# Reading substitutions in a nanobody against thiamine-phosphate synthase

The target is thiamine-phosphate synthase from Eubacteriales: MNLLKRDHDILYLIASLEAGEDRINEALKAGVDVIQLREKGISSAEYLKRARLIRRMASLYDVTFIINDRVDIAVLSDADGVHLGRSDLPVSEARKLMGEHRLIGATARTPKEAQKAQADGADYIGSGAWFSTRTKSDAVFLSRETYGKIRRSLVIPSLAVGGITAENCREPIAMGADGVAVSAGLLGESDIQNAVLLFRANMQQ

The starting nanobody, numbered sequentially along its chain: QVQLQESGGGLVQAGGSLRLSCAVSGIIPGKYRGYWYRQAPGKQRELVAIINVIGFTIYADSAKGRFTISRDNTKNTVYLQMDNLKPEDTAVYYCNAARGFASYWGQGTQVTVSS

The two are predicted to dock like this:
């Protein structure tokens, strides 16, 4: 029988605890695959405190837990991995601290960046921005042509990020993304469980 | 190697019932989210139901009140009980198990509801 489609599309949540513990709990309960804790403008001690809370919540639902940027917080909170932006530690250096079993995700906006991160041992790549909704400053827009080149250069998972909503998530999936990374497009919805259902429905082609 | 095998499909008259089973091997029982999807000919695959690791369930509107997803961790099996079946429920039903970045699909089981 060859009616099988591609693997399950990854629903990856990016959140700050500022979104509300209850709202994050509803998203985890409803079945996001991965949660990244992303905090800005707080002390390391506070970040670690929040990371340990999210670790416990993610463990209840067996959701994969990723820390943004901070390799030290990822290790100390027993996160499943870390996500590194373009100005964070290089993947090869972070691997020395994370060990062989924790996940390392990396941001890549060009095929060369994607190829290097993959060669250096990244476990997945995030590429964006796909759509215009970033707070404060406009994100650098990622052209569909450039994404095509990135995607063809990868054998590891490729996640679309930046302005993703349930209404637009089909486009990156149709272009070969293995999943989507979302924040406001999920946590900004009044009914979180329904939002997860809509993402799941709209990602399936 | 992880394997998912659906069973329990078949031909049934409208108003009837079927119970689909998804036997899971290669994943620790209860350590994955279970999903049922369906795909009618010429249609997009659509979500039917979700069961998470603690047994919480979510249903698509088309399934609410008629379908029940459940899990037996001793048999490592996910079920879909389908009651009051309608011709529009005719589809191939697929089981999916997901954890983190990994997921696995079964080959599907045909459900045909005659009018």
């Amino acid at each position: 029988m060859n009616l099988l489609k591609r693997d399950h599309d990854i629903l990856y949540l990016i959140a700050s605890l500022e979104a509300g513990e209850d709202r994050i709990n509803e998203a985890l309960k409803a079945g996001v695959d991965v949660i990244q804790l992303r905090e800005k403008g707080i002390s390391s001690a506070e970040y670690l405190k929040r990371a340990r809370l999210i670790r416990r919540m993610a463990s209840l639902y067996d959701v994969t837990f990723i820390i943004n940027d901070r390799v030290d917080i990822a290790v100390l909170s027993d996160a499943d991995g870390v996500h590194l932006g373009r100005s964070d530690l290089p993947v090869s250096e972070a691997r020395k601290l994370m060990g062989e079993h924790r996940l390392i995700g990396a941001t890549a906006r060009t095929p060369k960046e994607a190829q290097k991160a993959q060669a250096d041992g990244a476990d997945y790549i995030g590429s964006g921005a796909w759509f215009s909704t970033r707070t404060k400053s406009d994100a650098v827009f990622l052209s569909r042509e450039t994404y095509g080149k990135i995607r063809r250069s990868l054998v590891i998972p490729s996640l679309a990020v930046g302005g993703i909503t349930a209404e637009n998530c089909r486009e990156p999936i149709a272009m070969g993304a293995d999943g989507v990374a979302v924040s406001a497009g999920l946590l900004g919805e009044s009914d979180i469980q329904n939002a997860v259902l809509l993402f799941r429905a709209n990602m399936q082609q | 190697q992880v394997q998912l095998q659906e069973s329990g499909g078949g031909l049934v008259q409208a108003g009837g019932s079927l119970r689909l089973s998804c036997a899971v091997s290669g994943i620790i029982p209860g350590k994955y989210r279970g999903y049922w999807y369906r795909q009618a000919p010429g249609k997009q695959r659509e979500l039917v139901a979700i069961i998470n690791v603690i047994g919480f369930t979510i249903y698509a509107d088309s399934a609410k009140g008629r379908f029940t997803i459940s899990r037996d961790n001793t048999k490592n099996t996910v079920y879909l009980q389908m009651d009051n079946l309608k011709p529009e429920d005719t589809a191939v039903y697929y089981c999916n198990a997901a954890r983190g970045f990994a997921s696995y699909w079964g080959q599907g089981t045909q459900v045909t509801v005659s009018s």

All structures and outcomes here are computed predictions, untested by experiment.

## Asn96Glu

The binder's Asn96, in CDR3, hydrogen-bonds to target His8. What is the expected effect of glutamate here?

Prediction: Diminished binding, so the starting design stays. Glu96 keeps the hydrogen bond, leaving the decline unexplained.

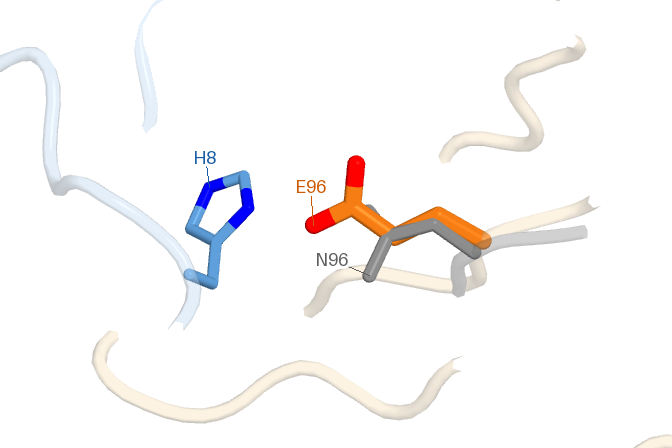
Asn96Glu beside target His8, with the old side chain gray, the new one orange and target residues blue. Throughout, dashed lines are the polar contacts of just the one model drawn; the discussion ignores those that don't recur across predictions.

## Ser103Gly

Ser103, in CDR3, rests against target His8 and hydrogen-bonds to its backbone. Would glycine tighten or loosen the grip?

Prediction: Tighten it, making this the best design so far. Gly103 only grazes target Asp7 and His8, while binder Tyr35 gains packing against target Arg200. Losing the side chain may let the loop settle more comfortably.

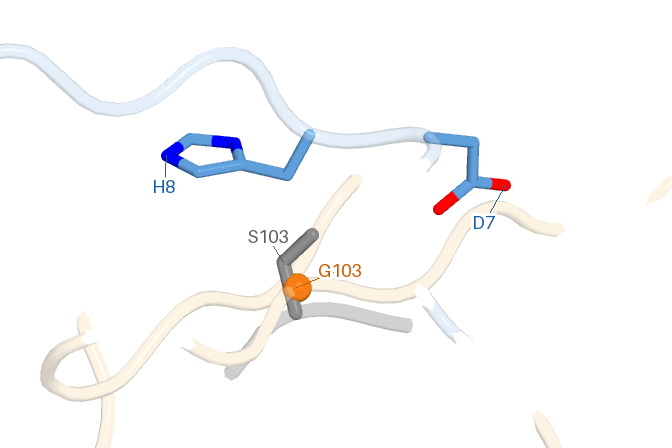
Ser103Gly near target Asp7 and His8.

## Phe56Ser, Ile58Asn and Phe101Leu

In CDR2, Phe56 contacts target Lys29 and Gln193, and Ile58 contacts target Ala30, Gln193 and Leu197. CDR3's Phe101 sits among target Ile10, Tyr12, Val34, Leu103 and Tyr124. Does this mutant become less sticky?

Prediction: Yes, far less, and it is dropped. No reliable pose emerges. Shrinking three hydrophobic side chains, two into polar ones, probably sacrifices packing, though none can be blamed individually.

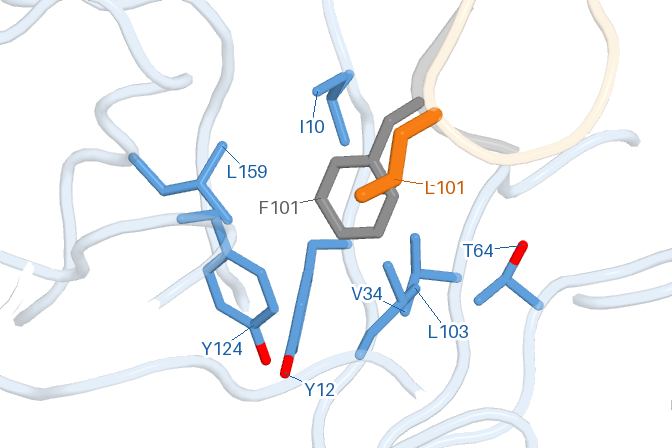
Phe101Leu among target Ile10, Tyr12, Val34, Leu103 and Tyr124.

## Tyr104Glu

Tyr104, in CDR3, only brushes target His8. Does glutamate strengthen binding?

Prediction: No, binding weakens, and tyrosine stays. Glu104 skims target Arg6, Asp7 and His8. It may pay for bringing a charge near the interface without earning a salt bridge.

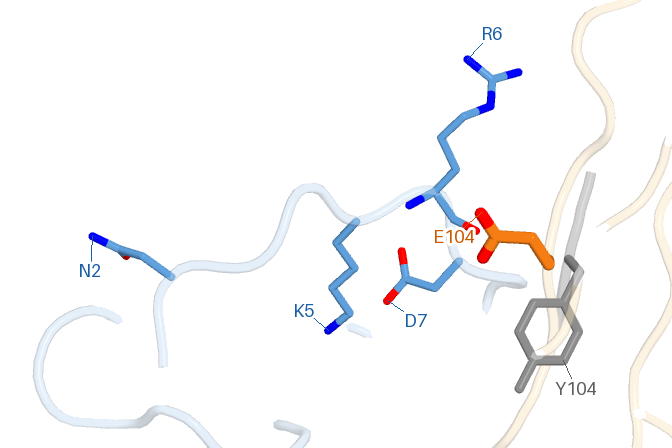
Tyr104Glu near target Arg6 and Asp7.

## Lys31Phe and Phe56Thr

CDR1's Lys31 grazes target Asp62, while Phe56 lies against target Lys29 and Gln193. Would you expect these substitutions to help engagement?

Prediction: No, they should hinder it, and neither is kept. Phe31 still only grazes Asp62, and Thr56 retains Lys29 but loses Gln193. The ring's lost reach is a plausible, unisolated cause.

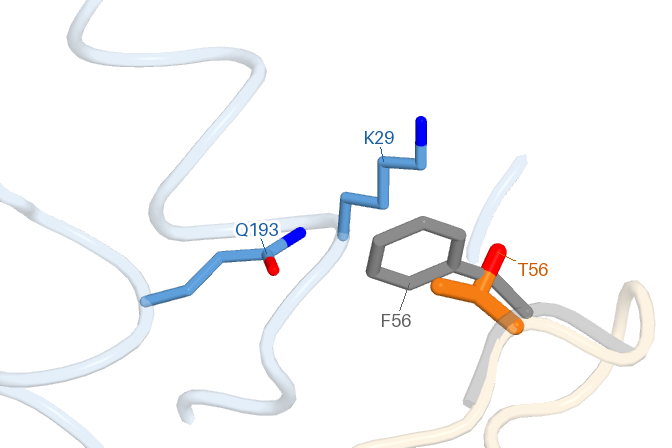
Phe56Thr with target Lys29 and Gln193.

## Tyr35Asp and Tyr59Gln

CDR1's Tyr35 packs against target His8 and Arg200, hydrogen-bonding to Arg200 and the target's Gly31 backbone. CDR2's Tyr59 brushes target Leu197. Would this mutant bind more weakly or strongly than the best design so far?

Prediction: Probably neither, and it is not adopted. Gln59 remains peripheral, and Asp35 makes no lasting contact. Binder Arg33 also loses packing against target Asp33, and binder Asn96 its bond to His8. Why these losses cost so little is unclear.

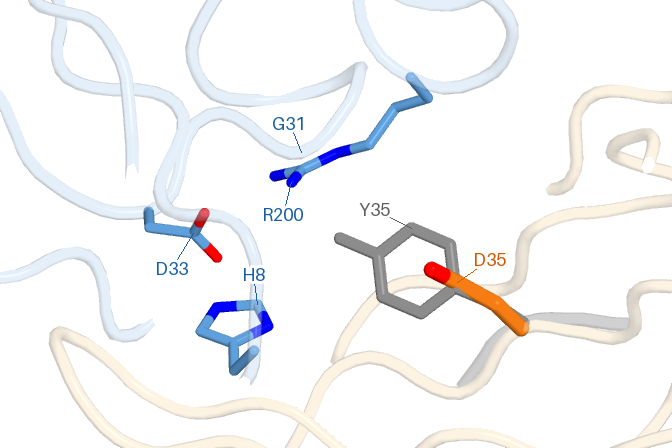
Tyr35Asp with target His8, Gly31, Asp33 and Arg200.

## Gly103Tyr

Gly103 lightly touches target Asp7 and His8. What effect should tyrosine have?

Prediction: Greatly diminished binding, so glycine stays. The model finds no convincing pose, suggesting there is no room for a ring.

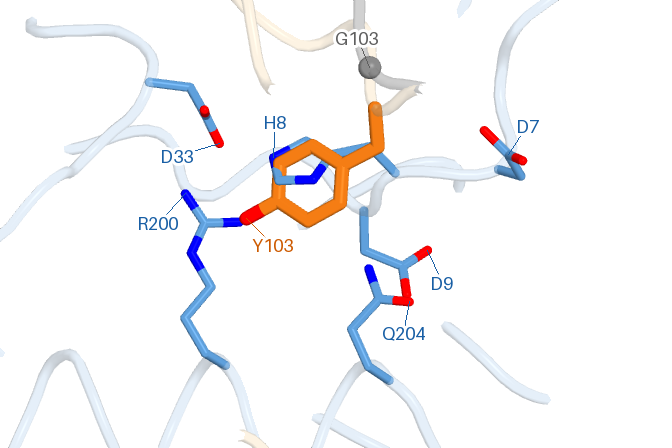
Gly103Tyr laid onto the earlier design's pose, near target Asp7, His8 and Arg200.

## Tyr104Gly

Tyr104 has only its glancing contact with target His8. Would glycine tighten or loosen the grip?

Prediction: Tighten it, and the substitution carries forward. Gly104 still grazes His8, while binder Phe101 gains contact with target Pro157. Added flexibility may help CDR3 seat that phenylalanine.

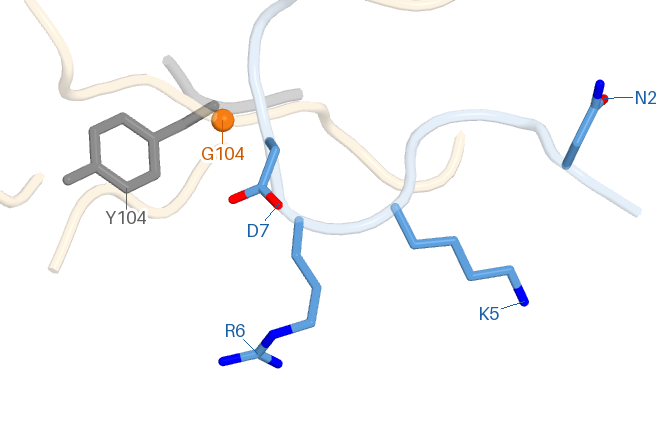
Tyr104Gly near target Arg6 and Asp7.

## Lys31Leu, Ile58Leu and Asn96Glu

Lys31 brushes target Asp62, Ile58 now contacts target Ala30 and Leu197, and Asn96 hydrogen-bonds to target His8. Does this mutant become less sticky?

Prediction: No, stickier, and all three substitutions carry forward. Leu31 remains peripheral, Leu58 adds target Gln193, and Glu96 both bonds to and packs against His8. Binder framework residues Tyr37 and Leu47 gain target Arg200. Broader packing may explain the gain, but no substitution is isolated, and Asn96Glu alone fared worse earlier.

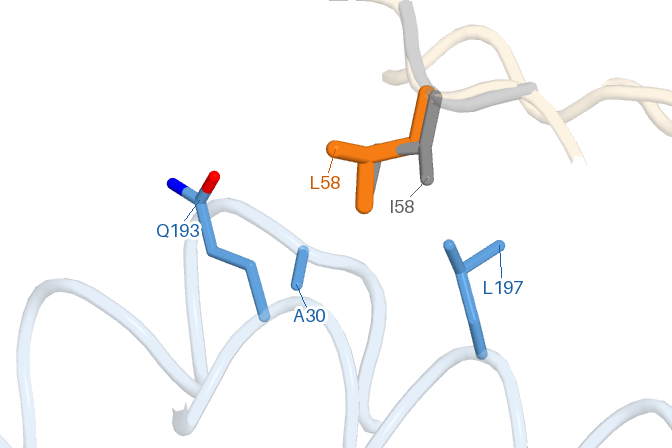
Ile58Leu with target Ala30, Gln193 and Leu197.

## Asn52His

Asn52, in CDR2, hydrogen-bonds to the backbone of target Lys29. Does histidine strengthen binding?

Prediction: No, binding becomes much weaker, and asparagine stays. No trustworthy pose remains. The bulkier ring probably cannot fit where the small amide meets the backbone.

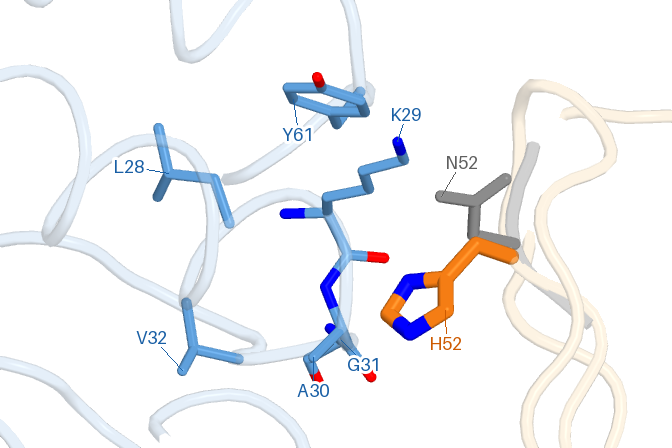
Asn52His laid onto the earlier design's pose, near target Lys29, Ala30 and Gly31.

## Tyr59Pro

Tyr59 makes only slight contact with target Leu197. Would you expect proline to help engagement?

Prediction: No, it should hinder it severely, and it is discarded. The binder has no dependable pose. Since glutamine was tolerated in an earlier pair, proline probably distorts the binder's own strand.

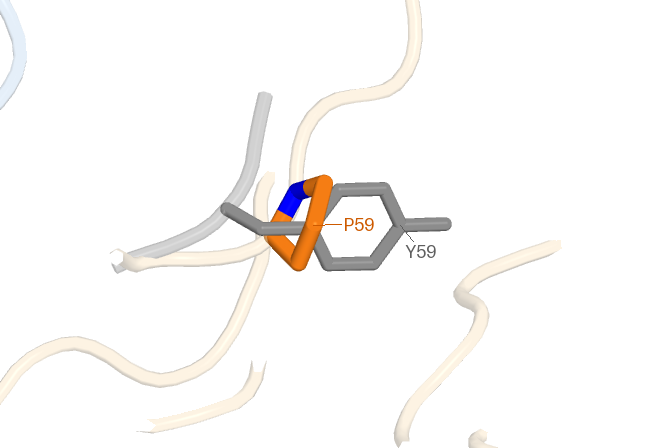
Tyr59Pro laid onto the earlier design's pose, with no target residue close enough to draw.

## Gly103Thr

Gly103 now just skims target His8. Would the threonine mutant bind more weakly or strongly than the best design so far?

Prediction: Far more weakly, most likely, so glycine stays. The complex cannot be placed confidently. Even a modest branched side chain may crowd this spot or restrict the backbone.

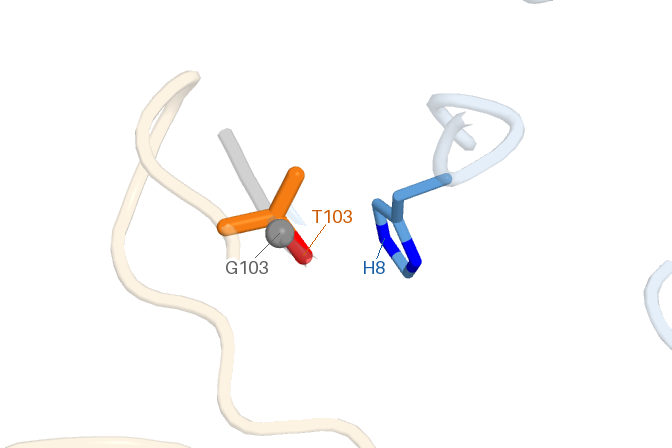
Gly103Thr beside target His8.

## Arg33Tyr, Phe56Val and Gly100Ser

CDR1's Arg33 packs against target Gly31 and Asp33, hydrogen-bonding to the former's backbone and forming a salt bridge with the latter. Phe56 contacts target Lys29 and Gln193, and CDR3's Gly100 grazes target His8, Asp33 and Thr64. What is the expected effect of these substitutions?

Prediction: Greatly diminished binding, and none is kept. No credible pose appears. The lost salt bridge, reduced packing or a crowded loop could each contribute.

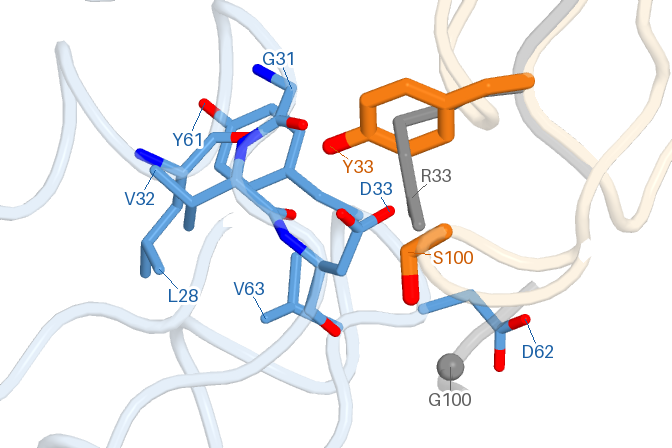
Arg33Tyr and Gly100Ser laid onto the earlier design's pose, near target Gly31, Asp33 and Asp62.

## Ile54Val and Gly104Tyr

CDR2's Ile54 rests against target Tyr61, and Gly104 now brushes target Arg6. Would this pair tighten or loosen the grip?

Prediction: Tighten it, giving a new best design so far. Val54 keeps Tyr61, and Tyr104 packs against Arg6, although binder Tyr37 loses target Arg200 and binder Ile50 and Leu58 lose target Leu197. Aromatic rings pair well with arginine, but Val54 may share the credit. Removing this tyrosine helped earlier, so its value probably depends on context.

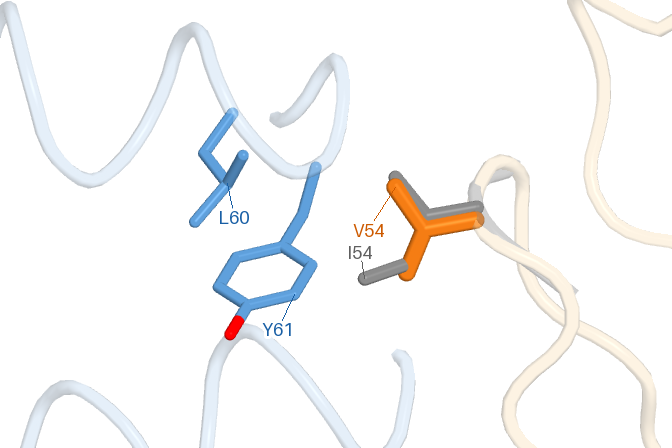
Ile54Val beside target Leu60 and Tyr61.

## Gly103Ser

Gly103 now forms a backbone-to-backbone hydrogen bond with target Arg6. Does restoring serine make the binder less sticky?

Prediction: Yes, far less, so glycine stays. Ser103 packs against target His8 but loses that bond, and binder Trp105 shifts its hydrogen bond from the target's Asp7 backbone to Arg6's. The side chain seems to displace the backbone pairing.

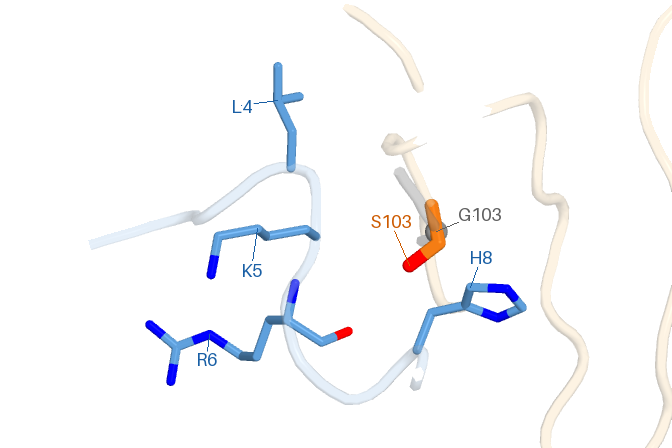
Gly103Ser near target Arg6 and His8.

## Ala102Gln

Ala102, in CDR3, lightly touches target Arg6 and His8. Does glutamine strengthen binding?

Prediction: No, binding stays about the same, and alanine is retained. Gln102 only grazes His8, so its extra length probably extends into solvent.

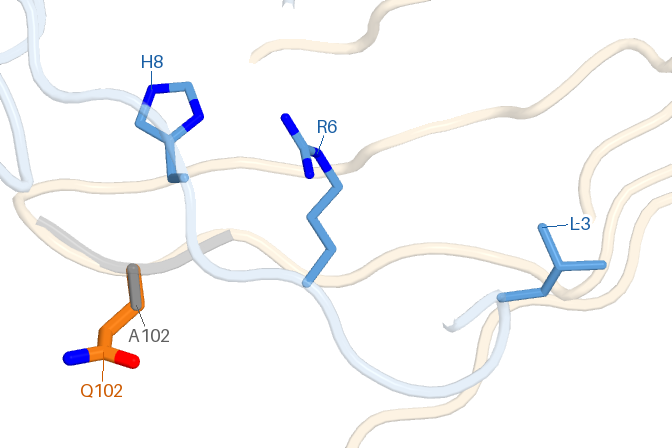
Ala102Gln near target Leu3, Arg6 and His8.

## Gly103Ala

Gly103 pairs its backbone with that of target Arg6. Would you expect alanine to help engagement?

Prediction: No, it should hinder it, and glycine stays. Ala103 contacts target His8 but loses the backbone bond. Even a methyl group apparently obstructs the close approach.

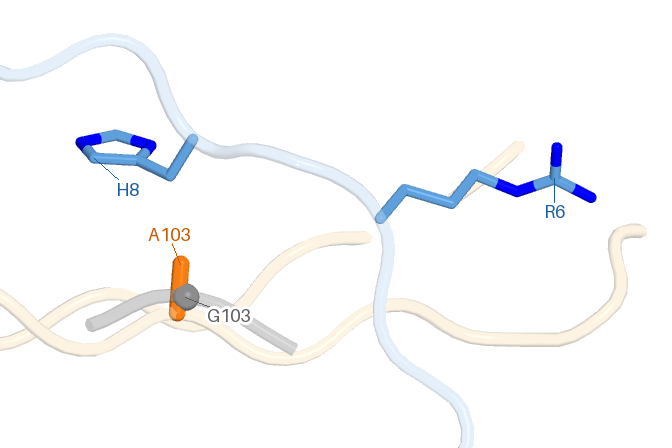
Gly103Ala near target Arg6 and His8.

## What this target wants from a binder

The overall best design carries Lys31Leu, Ile54Val, Ile58Leu, Asn96Glu and Ser103Gly, and is predicted to bind far better than the start: QVQLQESGGGLVQAGGSLRLSCAVSGIIPGLYRGYWYRQAPGKQRELVAIINVVGFTLYADSAKGRFTISRDNTKNTVYLQMDNLKPEDTAVYYCEAARGFAGYWGQGTQVTVSS

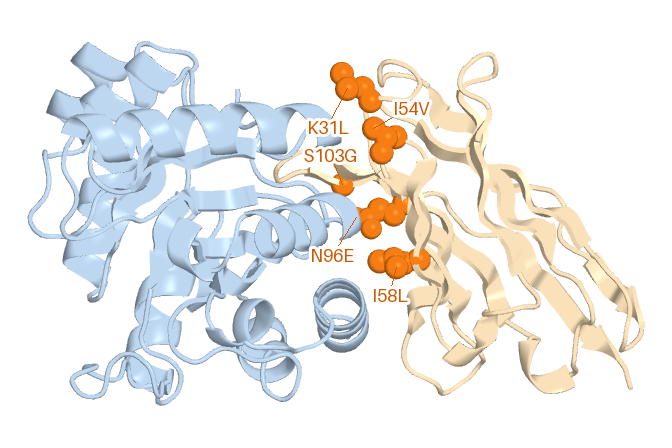
The final complex, with the target pale blue, the binder pale orange and side chains that differ from the start as orange spheres.

The predictions most clearly favor glycine at binder position 103, where the backbone ends up pairing with target Arg6. Alanine, serine, threonine and tyrosine all fare worse. Nearby, binder Tyr104 packs against Arg6, Trp105 against target Asp7, and Glu96 against target His8, though position 96 and 104 preferences appear context-dependent.

The modelled interface also favors hydrophobic side chains: binder Phe101 against target Ile10, Val34, Leu103 and Tyr124, Phe56 and Leu58 around target Lys29, Ala30 and Gln193, Val53 and Val54 against target Tyr61, and framework Leu47 against target Leu197 and Arg200. For polar contacts, it uses binder Asn52 at the target's Lys29 backbone and salt bridges from binder Arg33 and Arg99 to target Asp33 and Asp62. Of these residues, only Asn52 is tested alone.

The predictions argue against any side chain at binder position 103, histidine at 52, proline at 59 and glutamate at 104. Every mutant that shrinks Phe56 also fares worse, though always alongside other substitutions.